A nanobody against a Bacteroidota response regulator domain

A leucine on one of the target's helices sat between two loops of the starting nanobody, with CDR2 against it and a phenylalanine reaching in from CDR3. The target was a response regulatory domain-containing protein from Bacteroidota, and the site ran along that helix and onto a neighbouring strand.

The target sequence was: MLSPLRILVAEDEDTNYLYLSALLTRFNHSVFRAVNGKEAVDFIRETDDVDLVLMDIKMPVLNGYDALKLIKKLKPYLPVVAQTAYALSDDEQNIRAAGFDGYIAKPIMKNQLVNIIDSIHKH

The starting nanobody was: QVQLQESGGGLVQAGGSLRLSCVASGRTSSLAQMVWFRQAPGKERKFVAAINIVIIDYAESVKGRFTISRDNAKNTVHLQMNSLKPEDTAVYYCHSLAFRSPANYWGKGTQVTVSS

Predicted complex (target, then binder):
Amino acid sequence: MLSPLRILVAEDEDTNYLYLSALLTRFNHSVFRAVNGKEAVDFIRETDDVDLVLMDIKMPVLNGYDALKLIKKLKPYLPVVAQTAYALSDDEQNIRAAGFDGYIAKPIMKNQLVNIIDSIHKH
Amino acid sequence: QVQLQESGGGLVQAGGSLRLSCVASGRTSSLAQMVWFRQAPGKERKFVAAINIVIIDYAESVKGRFTISRDNAKNTVHLQMNSLKPEDTAVYYCHSLAFRSPANYWGKGTQVTVSS
Repeated sequence: MLSPLRILVAEDEDTNYLYLSALLTRFNHSVFRAVNGKEAVDFIRETDDVDLVLMDIKMPVLNGYDALKLIKKLKPYLPVVAQTAYALSDDEQNIRAAGFDGYIAKPIMKNQLVNIIDSIHKH
Repeated sequence: QVQLQESGGGLVQAGGSLRLSCVASGRTSSLAQMVWFRQAPGKERKFVAAINIVIIDYAESVKGRFTISRDNAKNTVHLQMNSLKPEDTAVYYCHSLAFRSPANYWGKGTQVTVSS
């Protein structure tokens, strides 16, 4: 069983957020929401109480790639996992090149979530 | 902004029932999810049940015995706890997540004690 983590979910679509929050809460994780990349960066700047960021790539105001750059500048060791609607080859290449610590395709399945969190925290 | 207040805890014999309530006040339309957690002495806080407009979910240890429900008219979430066991002894906390911000809200907790 995984230790409880404090997870920032950067997600602008309410239905996706509600699904993720219930799933993460089921596994005893604490959840914070950011509705865009700027809010995500601001939250990370203001607190050390986040263990993992789940970052939607496509968001308004500040997209996931730009938010990643700023977050890694602030906290280089904070894991940031990309969320994408589909595993398109262009997205996959950009995700790897940008320096995300992992990626997960929507719809996010329970097993995928457990596996990605395990892989991040084993290291 | 939002305050959560639990009630309904107490002492009950094994096999008995309790009904917990969590009343939300303030900007309750900003809430995305209502959750019950519990914490036994010396243990980590553990998920019990959650309700939002998408799903209702339960910890495996309480499935079939506990029912979470929402009364939107009273901004209240209930946890009906049946067939209680000594292992259910804990402080039960109400928790909520904000819809459009990183805010998290916690109640003060209500003690549930199940005697054998």

Numbering runs sequentially along each chain, not by an antibody scheme, and the leucine was the target's L18. All the structures and binding outcomes here were computed, and none was measured. Each variant changed one nanobody residue and was compared with the current lead, initially the starting design.

We begin in CDR2 with Y58F, where the tyrosine's backbone hydrogen-bonded to the target's R26. Applied to the current lead, the mutation was predicted to disfavor binding. The model could not place the variant reliably. Phenylalanine keeps the same backbone, so that contact did not explain the loss, though a polar side-chain tip may have mattered.

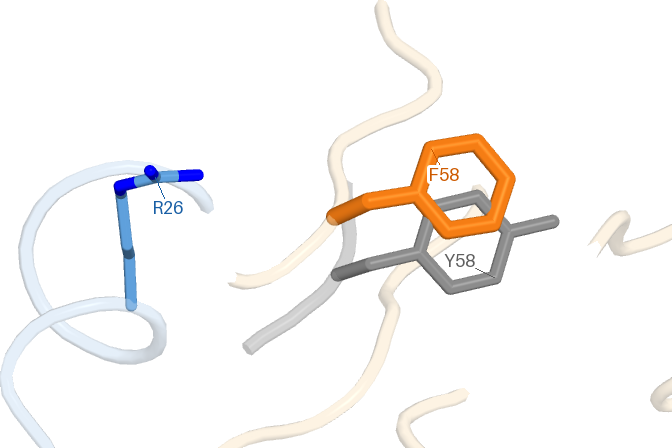
Y58F beside the target's R26, with the old side chain in gray, the new one in orange and target residues in blue. The close-ups each come from a single predicted structure, whose polar contacts are dashed; the discussion ignores those that don't recur across predictions.

In CDR1, Q33W replaced a glutamine that hydrogen-bonded to the target's S21, T25 and the backbone of A22, while resting against A22. The binder carrying it was predicted to underperform the current lead by a wide margin. No dependable pose emerged. A rigid indole probably could neither fit so close to the helix nor reproduce the amide's hydrogen bonds.

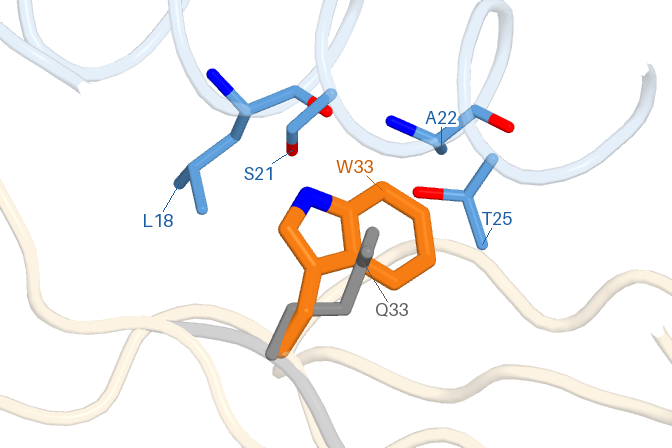
Q33W laid onto the earlier design's pose, with the target's L18, S21, A22 and T25.

In CDR3, L97R changed a leucine that lay against the target's V31. In terms of predicted binding, this was a large step backward, and it left the arrangement of the complex uncertain. Burying a long, charged side chain against a hydrophobic patch was the likely cost.

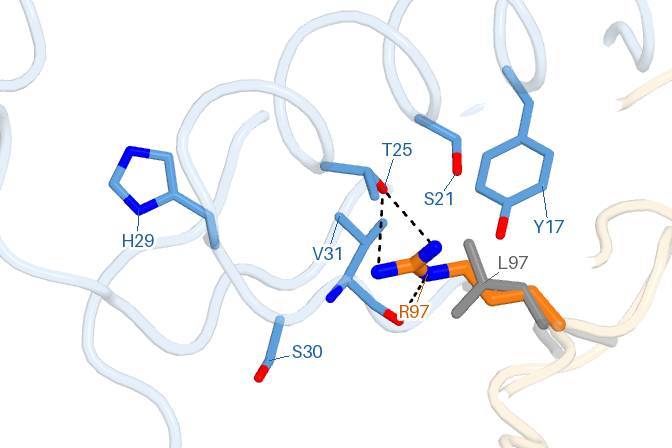
L97R near the target's Y17, S21, T25 and V31.

Further along that loop came R100M. The arginine formed a salt bridge with the target's D14 and touched its V35, but also sat near the like charge of its R33. Adding this mutation was expected to make binding weaker. Without a trustworthy pose, we could only infer that pairing with an acidic residue was worth more than relief from the repulsion.

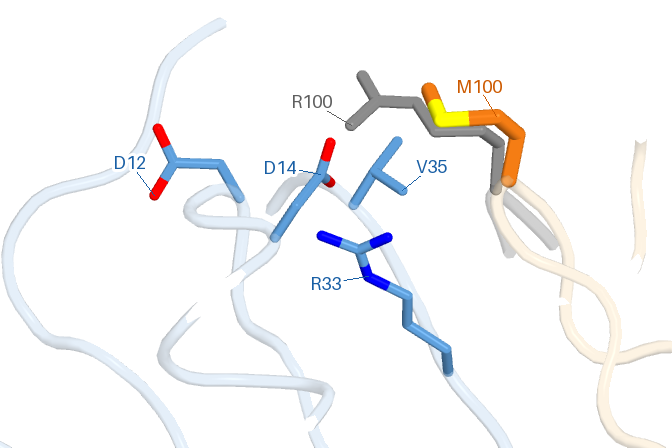
R100M with the target's D12, D14, R33 and V35.

Back in CDR2, I55H replaced an isoleucine resting on the target's A22. It rendered the binder far less potent in the prediction, with no settled binding position. Alanine offers only a small nonpolar surface, which probably made a poor partner for a broad, polar ring.

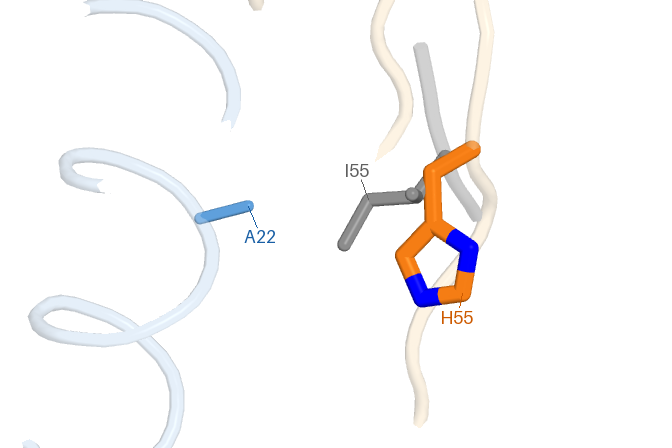
I55H laid onto the earlier design's pose, next to the target's A22.

F99G removed the CDR3 ring that lay against the target's D14 and L18, at a position whose backbone bonded to the target's R33. Applied to the current lead, it disfavored binding in the model. The pose became unreliable, plausibly because glycine both left a gap and loosened the loop.

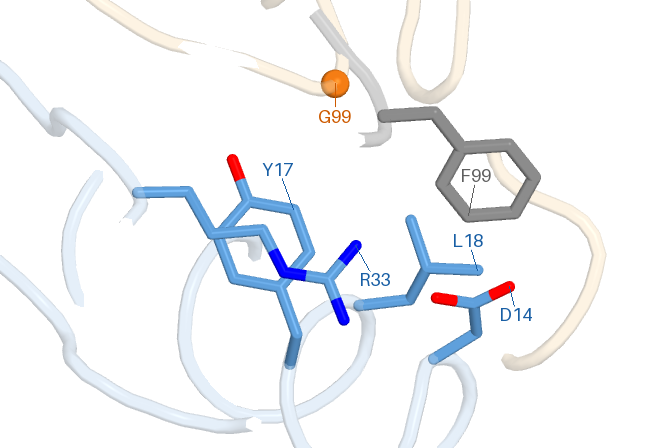
F99G with the target's D14, Y17, L18 and R33.

A32D, in CDR1, changed an alanine that only grazed the target's Y17 and L18. This variant was predicted to underperform the current lead, and it could not be docked with confidence. A carboxylate beside those largely nonpolar side chains may have lost water without gaining a partner.

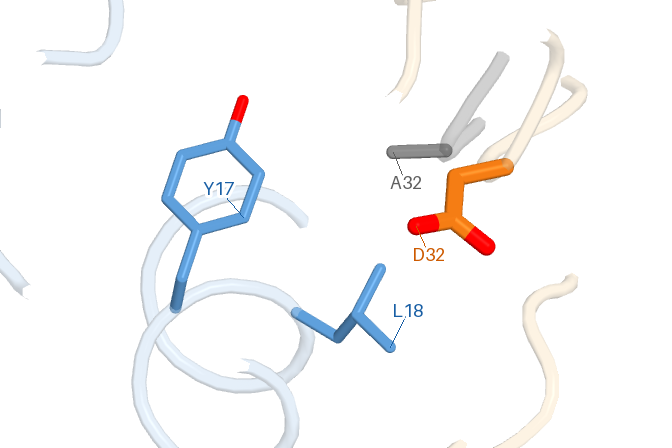
A32D near the target's Y17 and L18.

Y58Q returned to the tyrosine whose backbone bonded to the target's R26. For predicted binding, it was neither a gain nor a loss, and the starting design remained the lead. The backbone bond persisted, and the binder's K63 no longer sat near the like charge of R26. Taken with Y58F, this suggested that a polar group mattered more here than an aromatic ring.

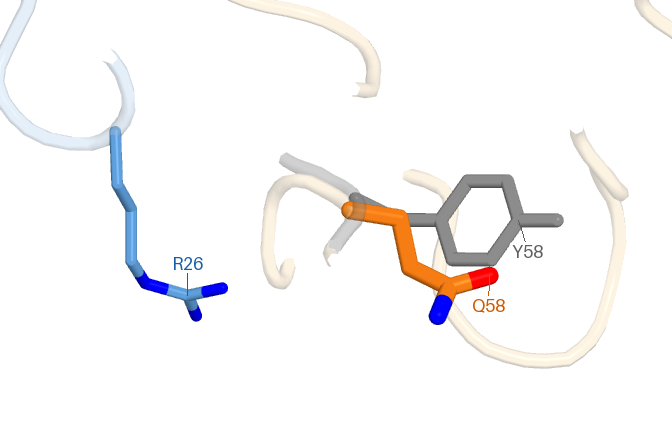
Y58Q beside the target's R26.

In CDR3, A98G trimmed an alanine whose backbone hydrogen-bonded to the target's Y17. Adding it was expected to make binding tighter, and this variant became the current lead. The bond to Y17 remained, while the binder's R100 lost its salt bridge with the target's D14. The loop may have settled differently in this background, but the contacts did not account for the gain.

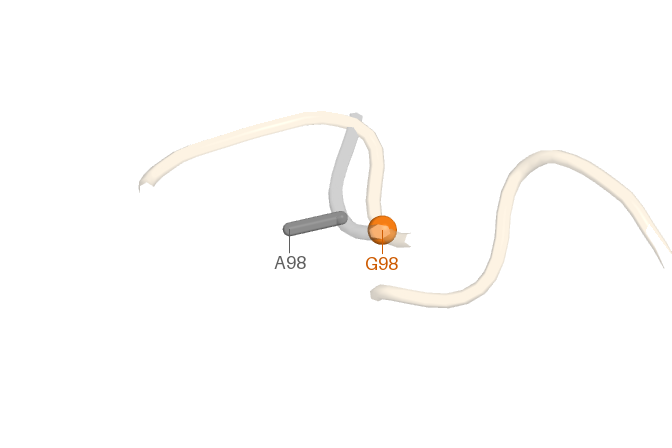
A98G, with no target residue close enough to be drawn.

I55V shortened the CDR2 isoleucine on the target's A22 by one carbon. It rendered the binder more potent in the model and was carried forward along with A98G. Valine kept the contact with A22 and also met the target's Y19. A compact, nonpolar branch probably let the loop sit more snugly on the helix, consistent with the trouble histidine had caused.

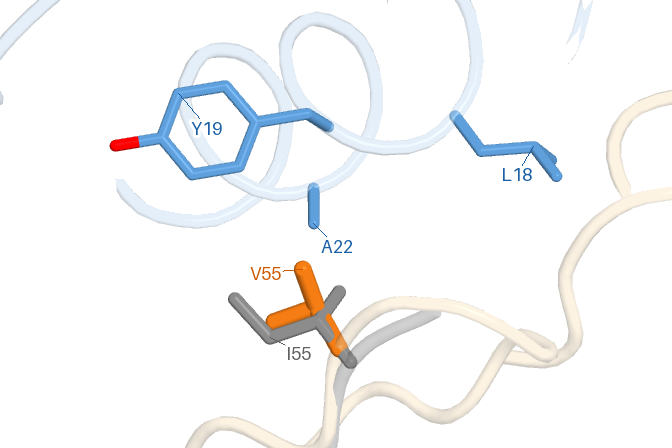
I55V with the target's L18, Y19 and A22.

F99G was then tried on this new lead, again removing the ring from the target's D14 and L18. The mutation was predicted to disfavor binding. This time there was a pose to inspect, and the backbone bond to the target's R33 survived. However, the binder's L97 left the target's V31, and its G98 lost the bond to Y17. The binder's R100, which had by now paired with the target's E39, swung back toward D14 and R33. Although the binder's Q33 gained a bond to S21, the missing ring seemed to unsettle much of CDR3.

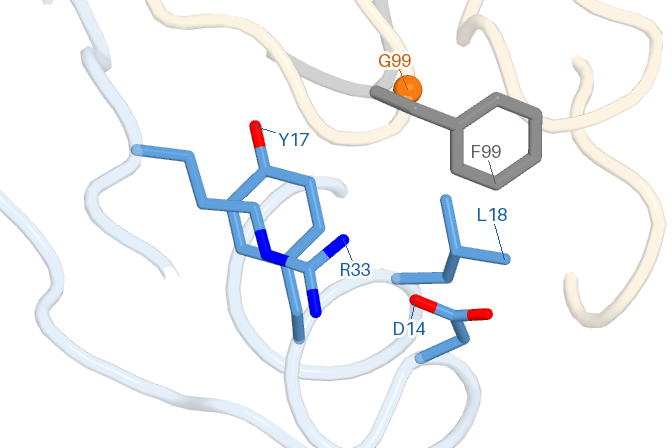
F99G in the updated lead, with the target's D14, Y17, L18 and R33.

S101N changed a CDR3 serine that touched the target's F32 and hydrogen-bonded to the backbone of its R33. The binder carrying it was predicted to outperform the current lead and took its place. Asparagine kept the hydrogen bond and lay against the target's F43 instead of F32, while the binder's F99 picked up the target's Y17. The slightly longer polar side chain apparently held the strand while improving the fit around it.

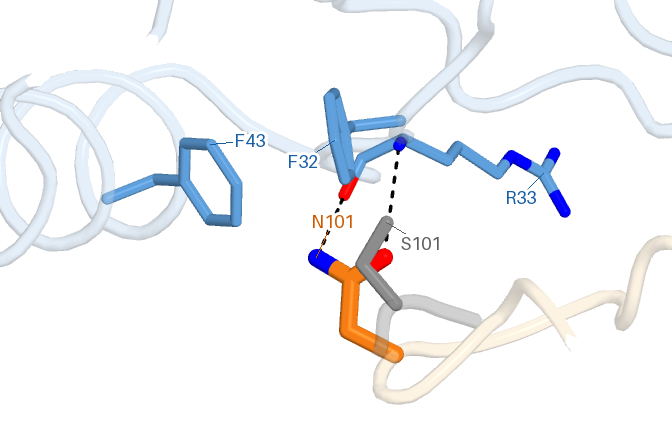
S101N with the target's F32, R33 and F43.

In CDR2, N52M replaced an asparagine that both touched the target's L18 and hydrogen-bonded to its backbone. In terms of computed binding, this was a major step backward, and no credible pose was found. Methionine might seem a natural neighbour for leucine, but its side chain could not supply that hydrogen bond.

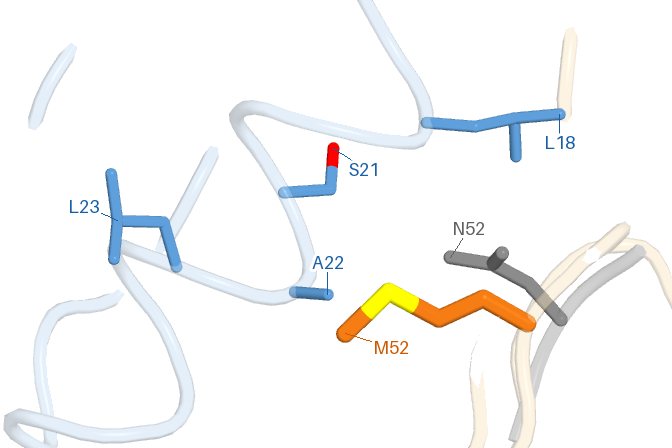
N52M laid onto the earlier design's pose, with the target's L18, S21, A22 and L23.

N52Y put an aromatic ring in place of the same asparagine against the target's L18. Adding it was expected to make binding much weaker, and the placement was again uncertain. Tyrosine can donate a hydrogen bond, but its hydroxyl probably lay too far out to substitute for the short amide.

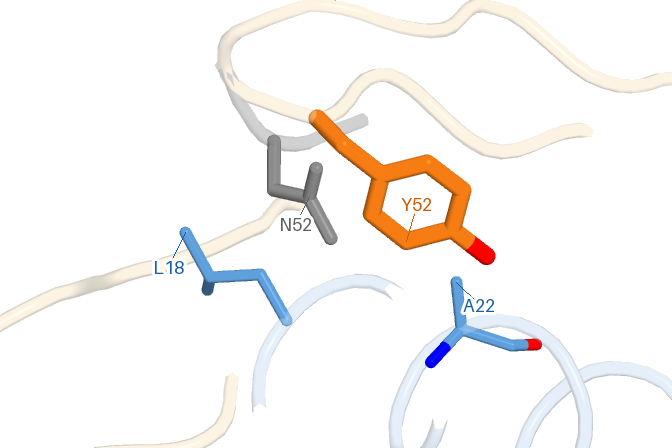
N52Y near the target's L18 and A22.

R100L changed the CDR3 arginine, which now rested on the target's V35 and formed a salt bridge with its E39. The mutation rendered the binder much less potent in the prediction. Leucine made only glancing contact with the target's R33, V35 and E39. As with methionine, a neutral side chain seemed unable to replace arginine's combination of reach and charge.

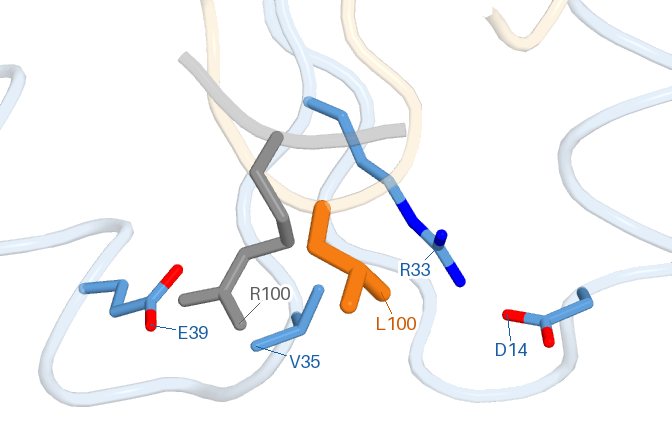
R100L with the target's D14, R33, V35 and E39.

N104Q lengthened a CDR3 asparagine that hydrogen-bonded to the backbone of the target's V31. Applied to the current lead, it disfavored predicted binding. Glutamine kept that bond and added contact with the target's F32, and the binder's N101 now touched the target's R33, but the binder's F99 lost Y17. The extra carbon may have nudged the loop out of its preferred fit, despite the new contacts.

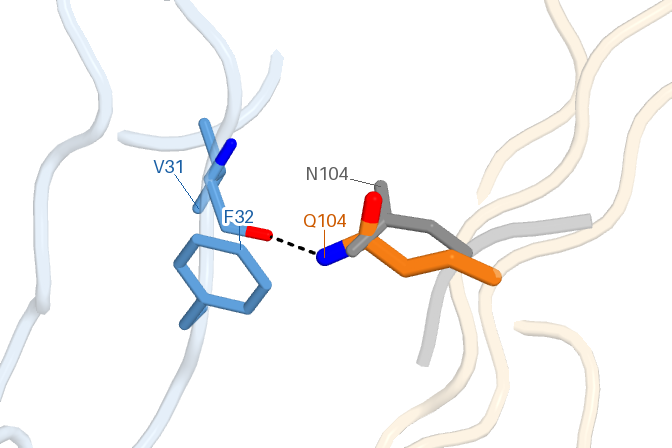
N104Q with the target's V31 and F32.

N52G stripped away the CDR2 side chain that touched and bonded to the target's L18. This variant was predicted to underperform the current lead severely, and it had no reliable pose. Since shrinking the residue hurt as enlarging it had, crowding alone was an unlikely explanation. All three replacements lacked the short amide that reached the helix backbone.

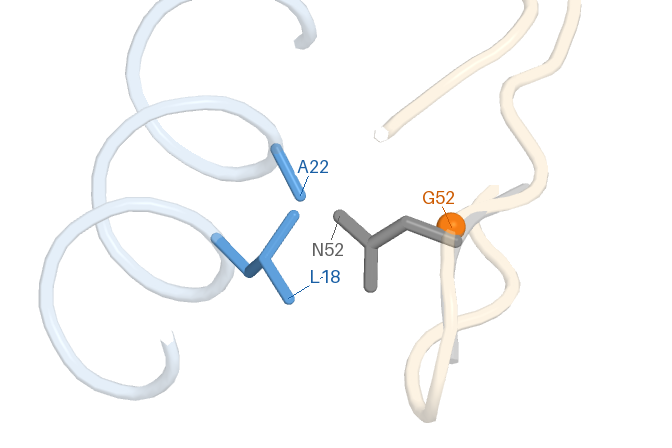
N52G laid onto the earlier design's pose, with the target's L18 and A22.

G98A restored the original alanine where the binder's backbone bonded to the target's Y17. In terms of predicted binding, it was neither a gain nor a loss, so glycine stayed. The bond was unchanged. Glycine's earlier advantage did not show here, perhaps because the mutations at binder positions 55 and 101 had altered the fit.

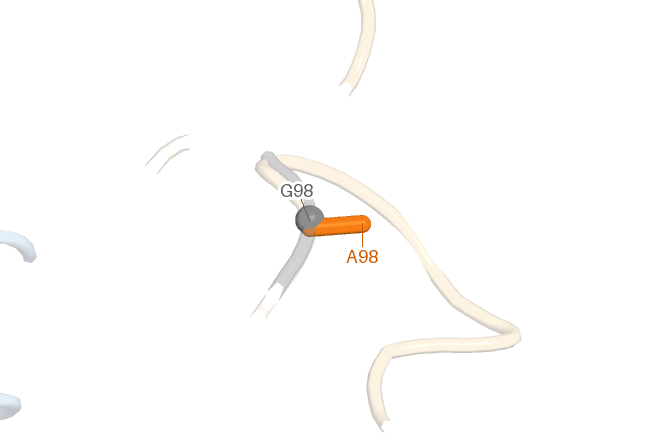
G98A, with no target residue near enough to appear.

F99L exchanged the CDR3 ring, then lying against the target's D14, Y17 and L18, for a branched aliphatic side chain. Adding it was expected to make binding about the same, and the lead kept phenylalanine. Leucine preserved those contacts and the backbone bond to the target's R33, while the binder's V54 gained the target's Y19. Set beside glycine, this suggested a need for hydrophobic bulk rather than aromaticity.

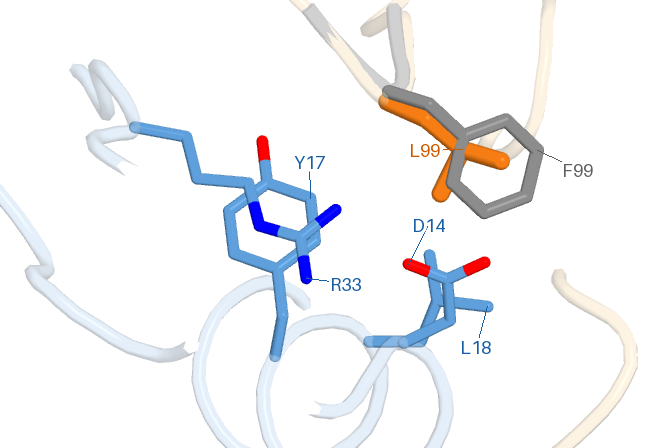
F99L with the target's D14, Y17, L18 and R33.

The best design overall therefore carried I55V, A98G and S101N. It was predicted to bind far better than the starting nanobody, with a confidently modelled interface.

Its sequence was: QVQLQESGGGLVQAGGSLRLSCVASGRTSSLAQMVWFRQAPGKERKFVAAINIVVIDYAESVKGRFTISRDNAKNTVHLQMNSLKPEDTAVYYCHSLGFRNPANYWGKGTQVTVSS

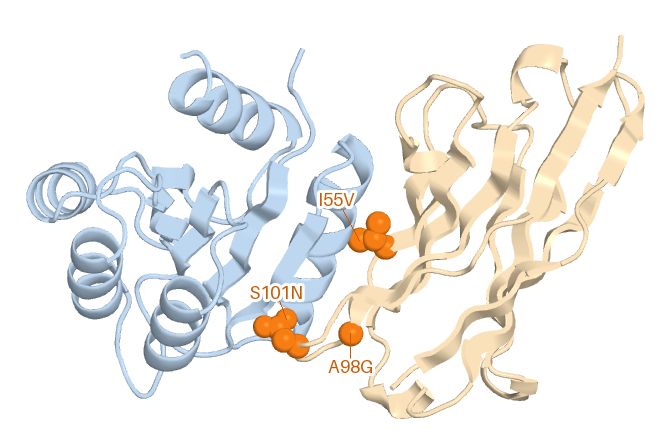
The whole final complex, with the target in pale blue, the binder in pale orange and the side chains that differ from the start as orange spheres.

So what did this target want from a binder? Along its helix, the predictions favored well-placed amides: the binder's N52 bonding to the backbone of L18, and its Q33 bonding to A22 and T25. They favored a compact hydrophobe at binder position 55, against Y19 and A22, and tolerated tyrosine or glutamine at 58. The binder's V35, F37 and F47 covered the target's T25, its I53 and V54 lay on L18, and its D57 and E60 paired with R26, although none of these was varied.

In CDR3, the predictions favored leucine at 97 against the target's Y17 and V31, a small residue at 98, and phenylalanine or leucine at 99 over L18. They preferred arginine at 100, within reach of an acidic partner, and asparagines at 101 and 104 to hold the target's backbone at R33 and V31. They argued against bulky rings at binder positions 33, 52 and 55, new charges at 32 and 97, an empty space at 52 or 99, a longer amide at 104, and nonpolar replacements at 52, 58 or 100.